Side-chain replacements in a nanobody directed at a stress-response A/B barrel protein

A glutamate on a helix of the target, a stress-response A/B barrel domain-containing protein, lay where the CDR1 and CDR3 loops of the starting nanobody met. Other glutamates and a hydrophobic patch of phenylalanines lay nearby. All structures and binding changes described here were computed, and none was measured.

Target sequence: MTIIHVVLFEFKADTSAEKVTEACEGMLALRNECHHPTSSKPYIKTSSGGVDNSPEGLQGGLTHGFVVEFESAEDRDYYVKKDPAHQKFIKFVGPLVEQVKVVDYEPGKF

Starting nanobody: QVQLVESGGALVQPGGSLRLSCAASGFISSFGSMRWYRQAPGKEREWVAGIRLSLDDTSYEDSVEGRFTISRDDARNTVYLQMNSLKPEDTAVYYCTKYGLGPGASGLIAYWGQGTQVTVSS

The two are predicted to dock like this:
Amino acid sequence: MTIIHVVLFEFKADTSAEKVTEACEGMLALRNECHHPTSSKPYIKTSSGGVDNSPEGLQGGLTHGFVVEFESAEDRDYYVKKDPAHQKFIKFVGPLVEQVKVVDYEPGKF
Amino acid sequence: QVQLVESGGALVQPGGSLRLSCAASGFISSFGSMRWYRQAPGKEREWVAGIRLSLDDTSYEDSVEGRFTISRDDARNTVYLQMNSLKPEDTAVYYCTKYGLGPGASGLIAYWGQGTQVTVSS
Repeated sequence: MTIIHVVLFEFKADTSAEKVTEACEGMLALRNECHHPTSSKPYIKTSSGGVDNSPEGLQGGLTHGFVVEFESAEDRDYYVKKDPAHQKFIKFVGPLVEQVKVVDYEPGKF
Repeated sequence: QVQLVESGGALVQPGGSLRLSCAASGFISSFGSMRWYRQAPGKEREWVAGIRLSLDDTSYEDSVEGRFTISRDDARNTVYLQMNSLKPEDTAVYYCTKYGLGPGASGLIAYWGQGTQVTVSS
């Protein structure tokens, strides 16, 4: 069952433009860098992201959004709990962000 | 955003060795992969070797494993391909590549160098 993983970041105000760019590239690179432990192949189906440009003013300080698609909850659980490329990324991004919001859902389940 | 320049290609006899370099400039990310590809005349471009930068681990195409070694020098933003026991079938233009942000793309795009010619001939 498809899982949609939504990640919203607020980068700290003093984070340099270069560090923000590196974090964004790092997040998007996970699609190619995260490999399934048994197949050794990429398991993230799709990934996208960008800087907030909503005119509604409801961002709550969040600056960037990312959407990651998994083919299964098993793949999402491995990503979150064990994947070494993901673990390296969260260690890098952690000091750069003021807040992170994460919401996961199955399309069509309300 | 990233610029890649390959060098080190030459004419060499079978059994010889070469070291190729891929120097990166512009915006340099510590994430993603640096990869080597090659293209022989009349053939499709094929993957040769790669290194995942954050994990510092390497992988190789079967026909070069044991003969070729990819490595890096972070201080110089350079990736190397050491090629030993060269065979005529290794003759190709060798390219390095890295993925990075690009205009209008929803994900990362591949940036390529100009390539460097390796010729293995007696």

Residues are numbered sequentially along each chain, not by an antibody scheme. Each variant of the binder was made from and compared with the baseline, the best design up to that point.

1. Leu108Ile altered a CDR3 residue that rested against target Glu25, Leu28 and Ala29. Predicted binding was weaker, and the replacement was dropped. Isoleucine reached only Leu28, and binder Arg52 lost contact with target His35. Branching nearer the backbone probably covered this helix less well.

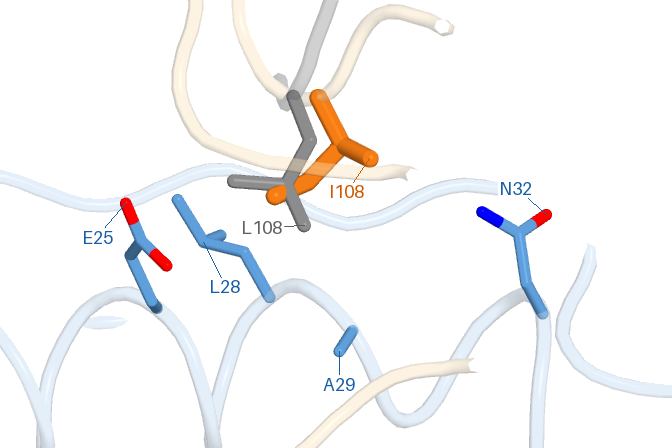
Leu108Ile, with the old side chain in gray, the new one in orange, and target Glu25, Leu28, Ala29 and Asn32 in blue. These views use one predicted model apiece and draw its polar contacts as dashes; the text follows the consensus of the predictions, so the two can differ.

2. Phe31Tyr added a hydroxyl to the CDR1 ring seated among target Glu22, Gly26, Phe89 and Phe92. Predicted affinity decreased sharply, so phenylalanine stayed. The variant could not be placed reliably on the target, perhaps because the largely nonpolar pocket offered the hydroxyl neither room nor a partner.

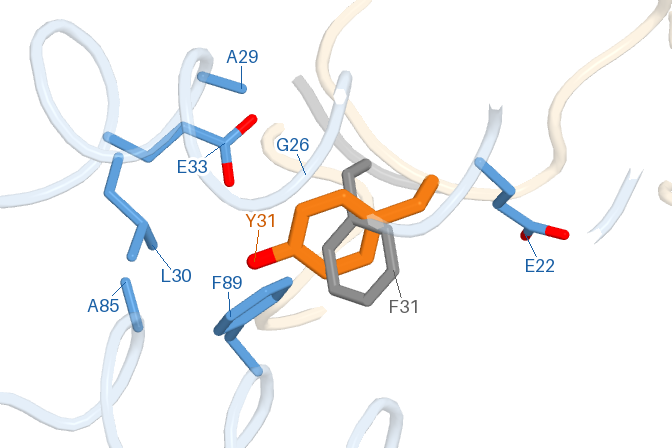
Phe31Tyr with target residues including Glu22, Gly26, Ala29 and Phe89.

3. Ser29Lys lengthened a CDR1 residue that only grazed target Glu22 and Glu25. The variant was set aside with weaker predicted binding. Lysine lay against Glu22, but binder Phe27 lost its packing with target Thr21 and Glu22, and binder Ser30 lost its side-chain hydrogen bond to Glu22. These losses apparently outweighed new contacts with target Glu33 and Lys88.

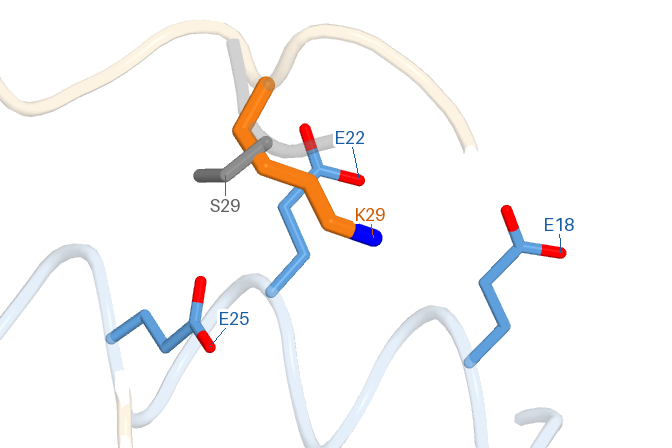
Ser29Lys beside target Glu18, Glu22 and Glu25.

4. Phe31Ile and Leu101Arg were combined. Binder Phe31 sat against the target's phenylalanine patch, while Leu101 in CDR3 met target Glu25 through packing and a backbone hydrogen bond. Predicted binding was much weaker, and neither was kept. No dependable binding geometry emerged. Loss of the ring is a plausible cause, but its effect could not be separated from that of the arginine.

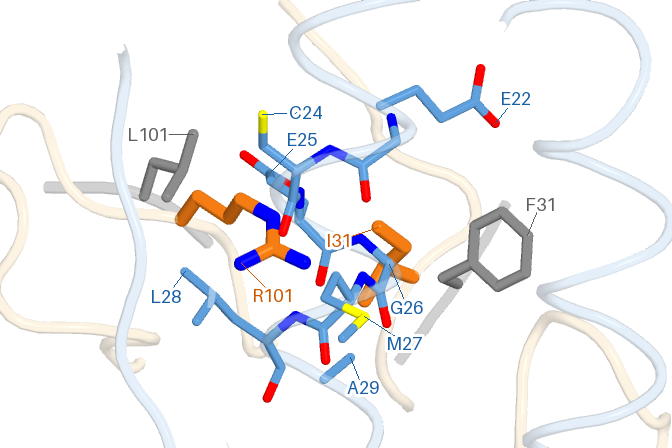
Phe31Ile and Leu101Arg overlaid on the baseline pose, with target Glu22 through Ala29.

5. Arg35Ile in CDR1 was paired with Ser54Arg in CDR2. The old arginine had brushed target Asn32 and Glu33, and the serine target Lys88. A large decrease in predicted affinity ruled out the pair, and the arrangement of the complex was uncertain. Removing a positive charge near Glu33 or adding one near Lys88 may have contributed.

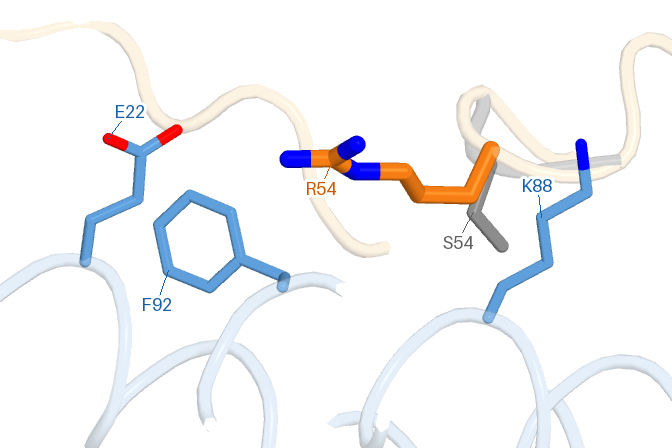
Ser54Arg with target Glu22, Lys88 and Phe92.

6. Ser33Ile and Gly100Arg changed a CDR1 serine hydrogen-bonded to target Glu33 and a CDR3 glycine at the edge of target Glu25. Predicted binding was essentially unchanged, and the baseline stood. Isoleucine gave up the hydrogen bond and packed against target Asn32, while arginine formed a salt bridge with Glu25. Binder Gly32 and Ser54 gained hydrogen bonds to Glu33, but binder Phe27 left target Thr21. Gains and losses may have cancelled.

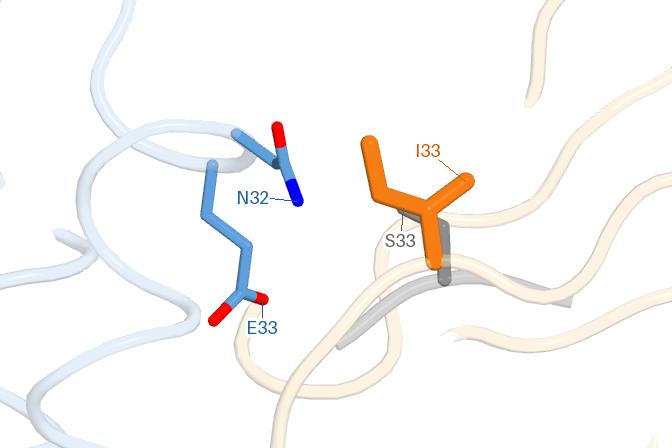
Ser33Ile next to target Asn32 and Glu33.

7. Phe27Asn put a small amide in place of a CDR1 ring lying along target Glu18, Thr21, Glu22 and Glu25. Predicted binding was far weaker, so the ring was retained. The variant had no well-defined position on the target. Glutamates have nonpolar stems, which a broad ring probably covered better than asparagine could.

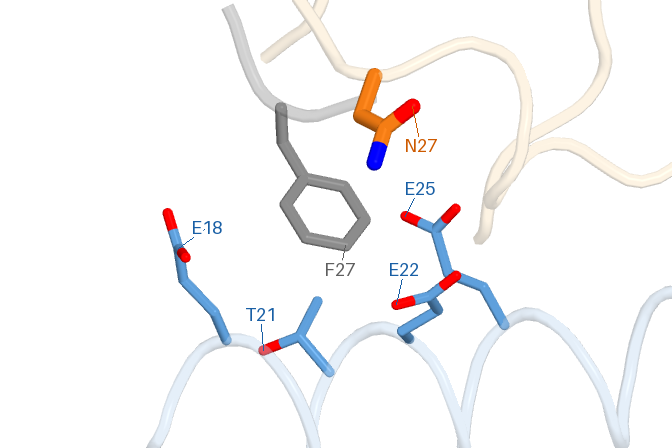
Phe27Asn overlaid on the baseline pose, with target Glu18, Thr21, Glu22 and Glu25.

8. Arg52Tyr replaced a CDR2 residue that lay against target Glu33 and His35 and hydrogen-bonded to the Glu33 backbone. Predicted affinity decreased greatly, and the variant was discarded. Tyrosine packed against target Asn32, Glu33 and His35 without that bond, and binder Ser33 also lost its bond to Glu33. Extra packing apparently could not substitute for arginine's charge and hydrogen bonding.

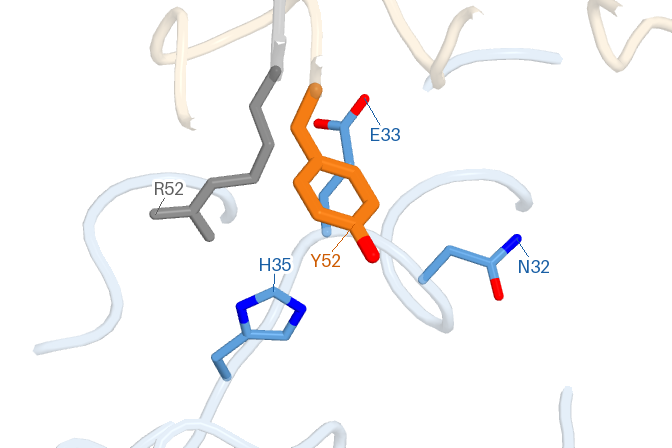
Arg52Tyr with target Asn32, Glu33 and His35.

9. Arg52Thr shortened the same side chain beside target Glu33 and His35. Predicted binding was weaker, and arginine remained. Threonine still touched Glu33, but the bonds from binder positions 52 and 33 were again lost, while binder Ser54 bonded to target Glu33 and Lys88. The smaller residue may have been easier to accommodate than tyrosine.

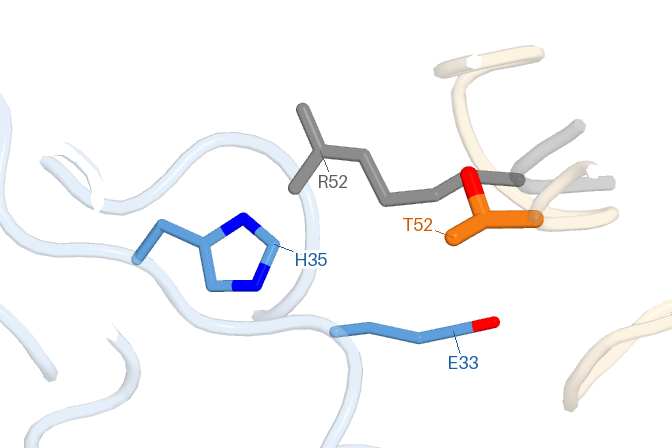
Arg52Thr with target Glu33 and His35.

10. Gly32Ala and Gly100Tyr added side chains where CDR1 skimmed target Ala29 and Glu33 and CDR3 skimmed target Glu25. Much weaker predicted binding left the baseline in place. No reliable complex was obtained. Either glycine may have allowed a close approach or a backbone shape unavailable to larger residues.

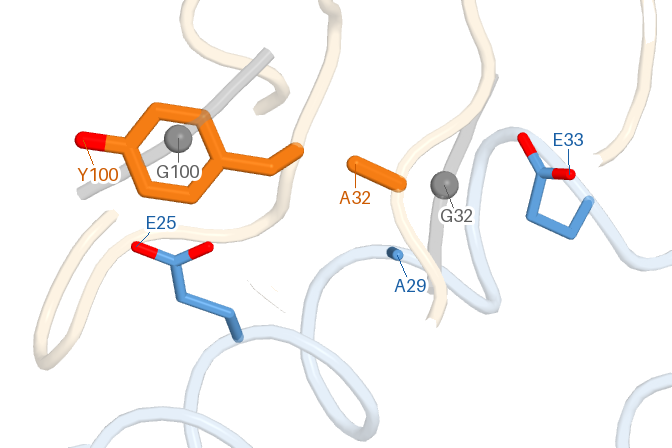
Gly32Ala and Gly100Tyr overlaid on the baseline pose, with target Glu25, Ala29 and Glu33.

11. Gly32Ile and Gly100Arg changed the same lightly contacting glycines. Predicted affinity decreased steeply, and both replacements were dropped. The binder's placement was again uncertain. Because Gly100Arg had been tolerated in variant 6, albeit with a different partner, crowding at binder position 32 was the likelier cause.

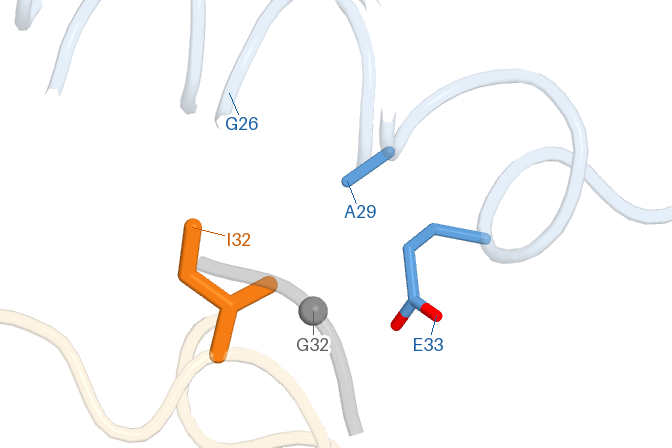
Gly32Ile overlaid on the baseline pose, with target Gly26, Ala29 and Glu33.

12. Ser33Asn and Ala105Ser altered the serine bonded to target Glu33 and a CDR3 alanine with no consistent target contact. The pair gave weaker predicted binding and was not kept. Asparagine only brushed target Asn32 and Glu33, and binder Ser105 found no steady partner, which suggested the lost hydrogen bond as a cause.

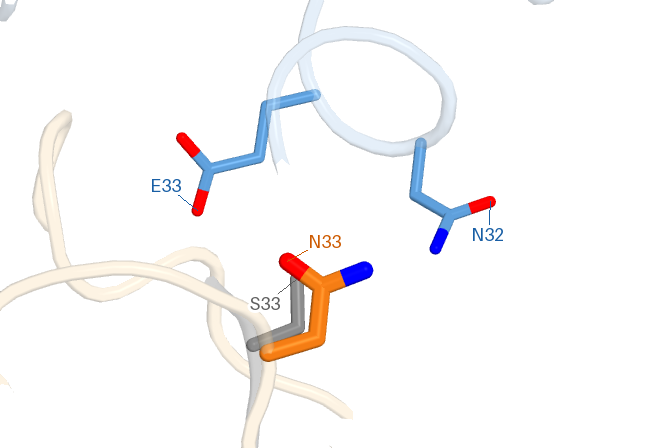
Ser33Asn beside target Asn32 and Glu33.

13. Ser33Asn alone replaced the serine bonded to target Glu33. Predicted affinity again decreased, so the baseline held and Ala105Ser was not needed to explain the previous result. Asparagine seemed to surrender the bond while offering little in return. Binder Gly32 and Ser54 gained bonds to Glu33, but these did not compensate.

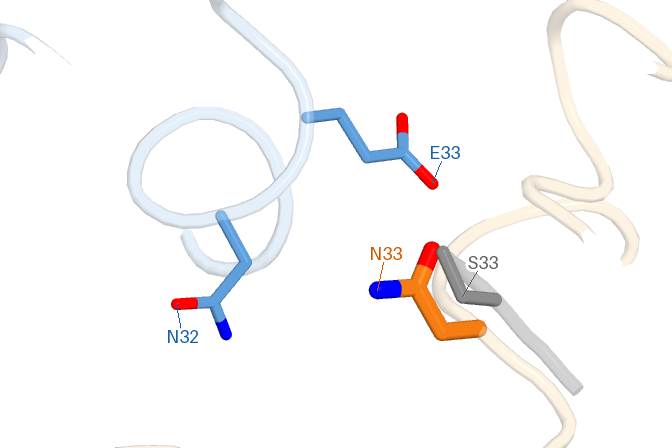
The single replacement Ser33Asn with target Asn32 and Glu33.

14. Ser106Thr added a methyl group to a CDR3 residue in marginal contact with target Ser48 and Gly49. Predicted affinity stayed about level, and serine was retained. Threonine made no lasting contact, consistent with a peripheral position, although binder Leu55 picked up packing against target Lys88.

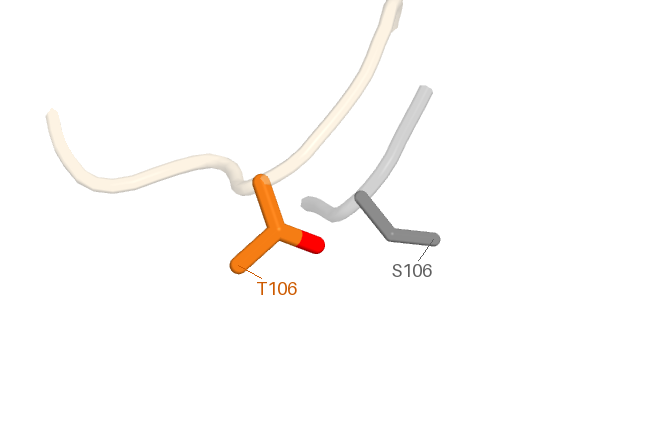
Ser106Thr, with no target residue near enough to be drawn.

15. Ser33Tyr placed an aromatic side chain where serine had bonded to target Glu33. Predicted binding was stronger, and this variant became the baseline. Tyrosine lay across target Asn32 and Glu33 and hydrogen-bonded to target His35, which binder Arg52 no longer packed against. This pairing of packing with a far-reaching hydroxyl, unavailable to isoleucine or asparagine, probably explained the gain. Binder Gly32 and Ser54 also bonded to Glu33, but had done so in unsuccessful variants too.

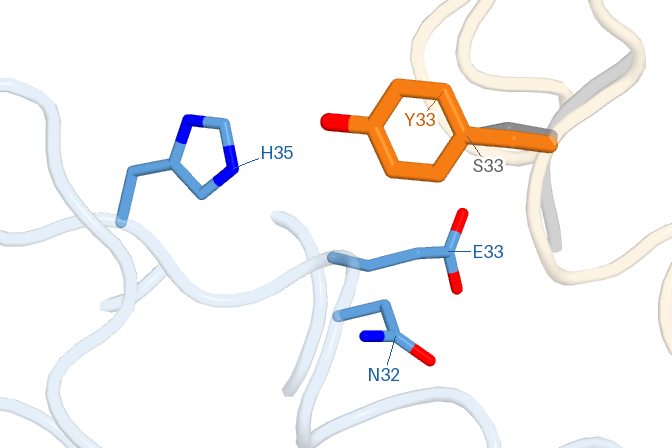
Ser33Tyr with target Asn32, Glu33 and His35.

16. Tyr99Ala and Gly102Ser were made in CDR3, where the tyrosine scarcely reached target Glu25 and the glycine had no stable contact. Predicted affinity increased, and both were carried forward. Neither new residue engaged the target steadily, so the contacts did not explain the gain, and neither replacement could be credited alone.

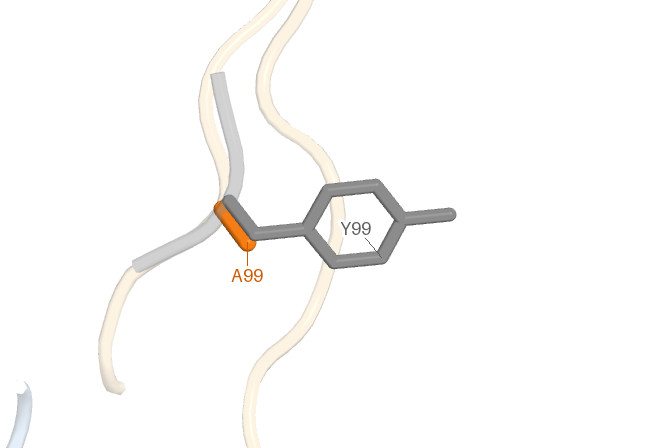
Tyr99Ala, with no target residue close enough to be shown.

17. Ala99Glu extended the new alanine, which lacked a steady target partner. Stronger predicted binding made this variant the baseline. Glutamate packed against and hydrogen-bonded to target Asn32, and binder Ser29 gained a hydrogen bond to target Glu25. An acidic residue probably suited this otherwise acidic site because its immediate partner was a neutral amide able to donate a hydrogen bond.

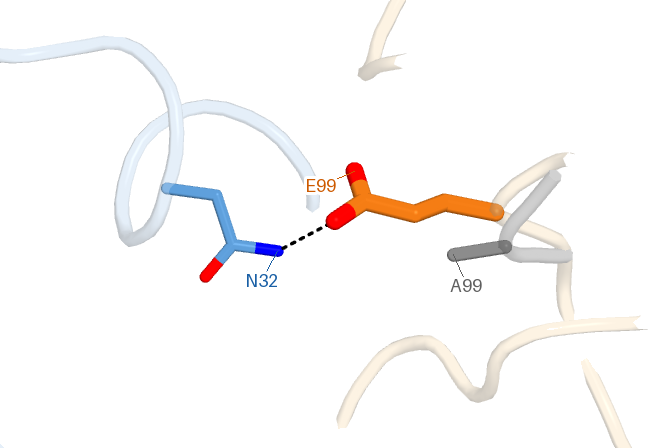
Ala99Glu beside target Asn32.

The best design overall was variant 17, which carried Ser33Tyr, Tyr99Glu and Gly102Ser relative to the start. Its predicted binding was much stronger than that of the starting nanobody, and its interface was modelled with confidence.

Final nanobody: QVQLVESGGALVQPGGSLRLSCAASGFISSFGYMRWYRQAPGKEREWVAGIRLSLDDTSYEDSVEGRFTISRDDARNTVYLQMNSLKPEDTAVYYCTKEGLSPGASGLIAYWGQGTQVTVSS

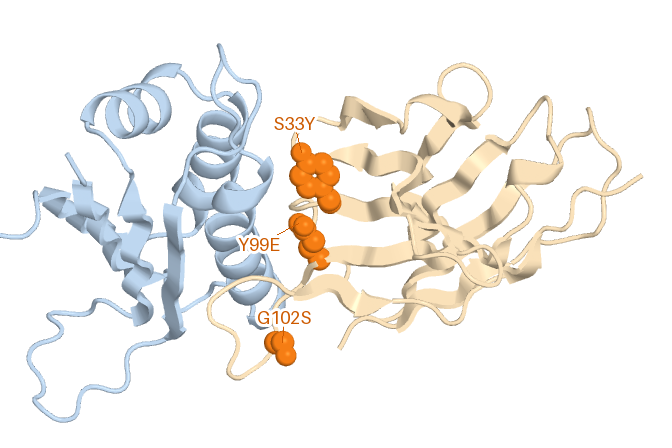
The final complex, with the target in pale blue, the binder in pale orange and the side chains that differ from the start as orange spheres.

For this target, the predictions favored a binder that laid nonpolar side chains along the helices: Phe27 over target Glu18, Thr21 and Glu22, Phe31 against target Phe89 and Phe92, and Leu108 over target Glu25, Leu28 and Ala29. Binder Leu55 and Leu101 added packing but were never varied alone. At binder positions 29 and 30, small serines supplied hydrogen bonds to target Glu25 and Glu22, respectively.

Around target Asn32, Glu33 and His35, the predictions favored side chains that both packed and hydrogen-bonded, namely binder Tyr33, Arg52 and Glu99, probably with glycine kept at binder position 32. They disfavored a small polar residue at binder position 27, lysine at 29, an added hydroxyl at 31, asparagine at 33, tyrosine or threonine at 52, and isoleucine at 108. Despite the site's many glutamates, no variant that introduced lysine or arginine increased predicted affinity, so local fit appeared to be a better guide than opposite charge.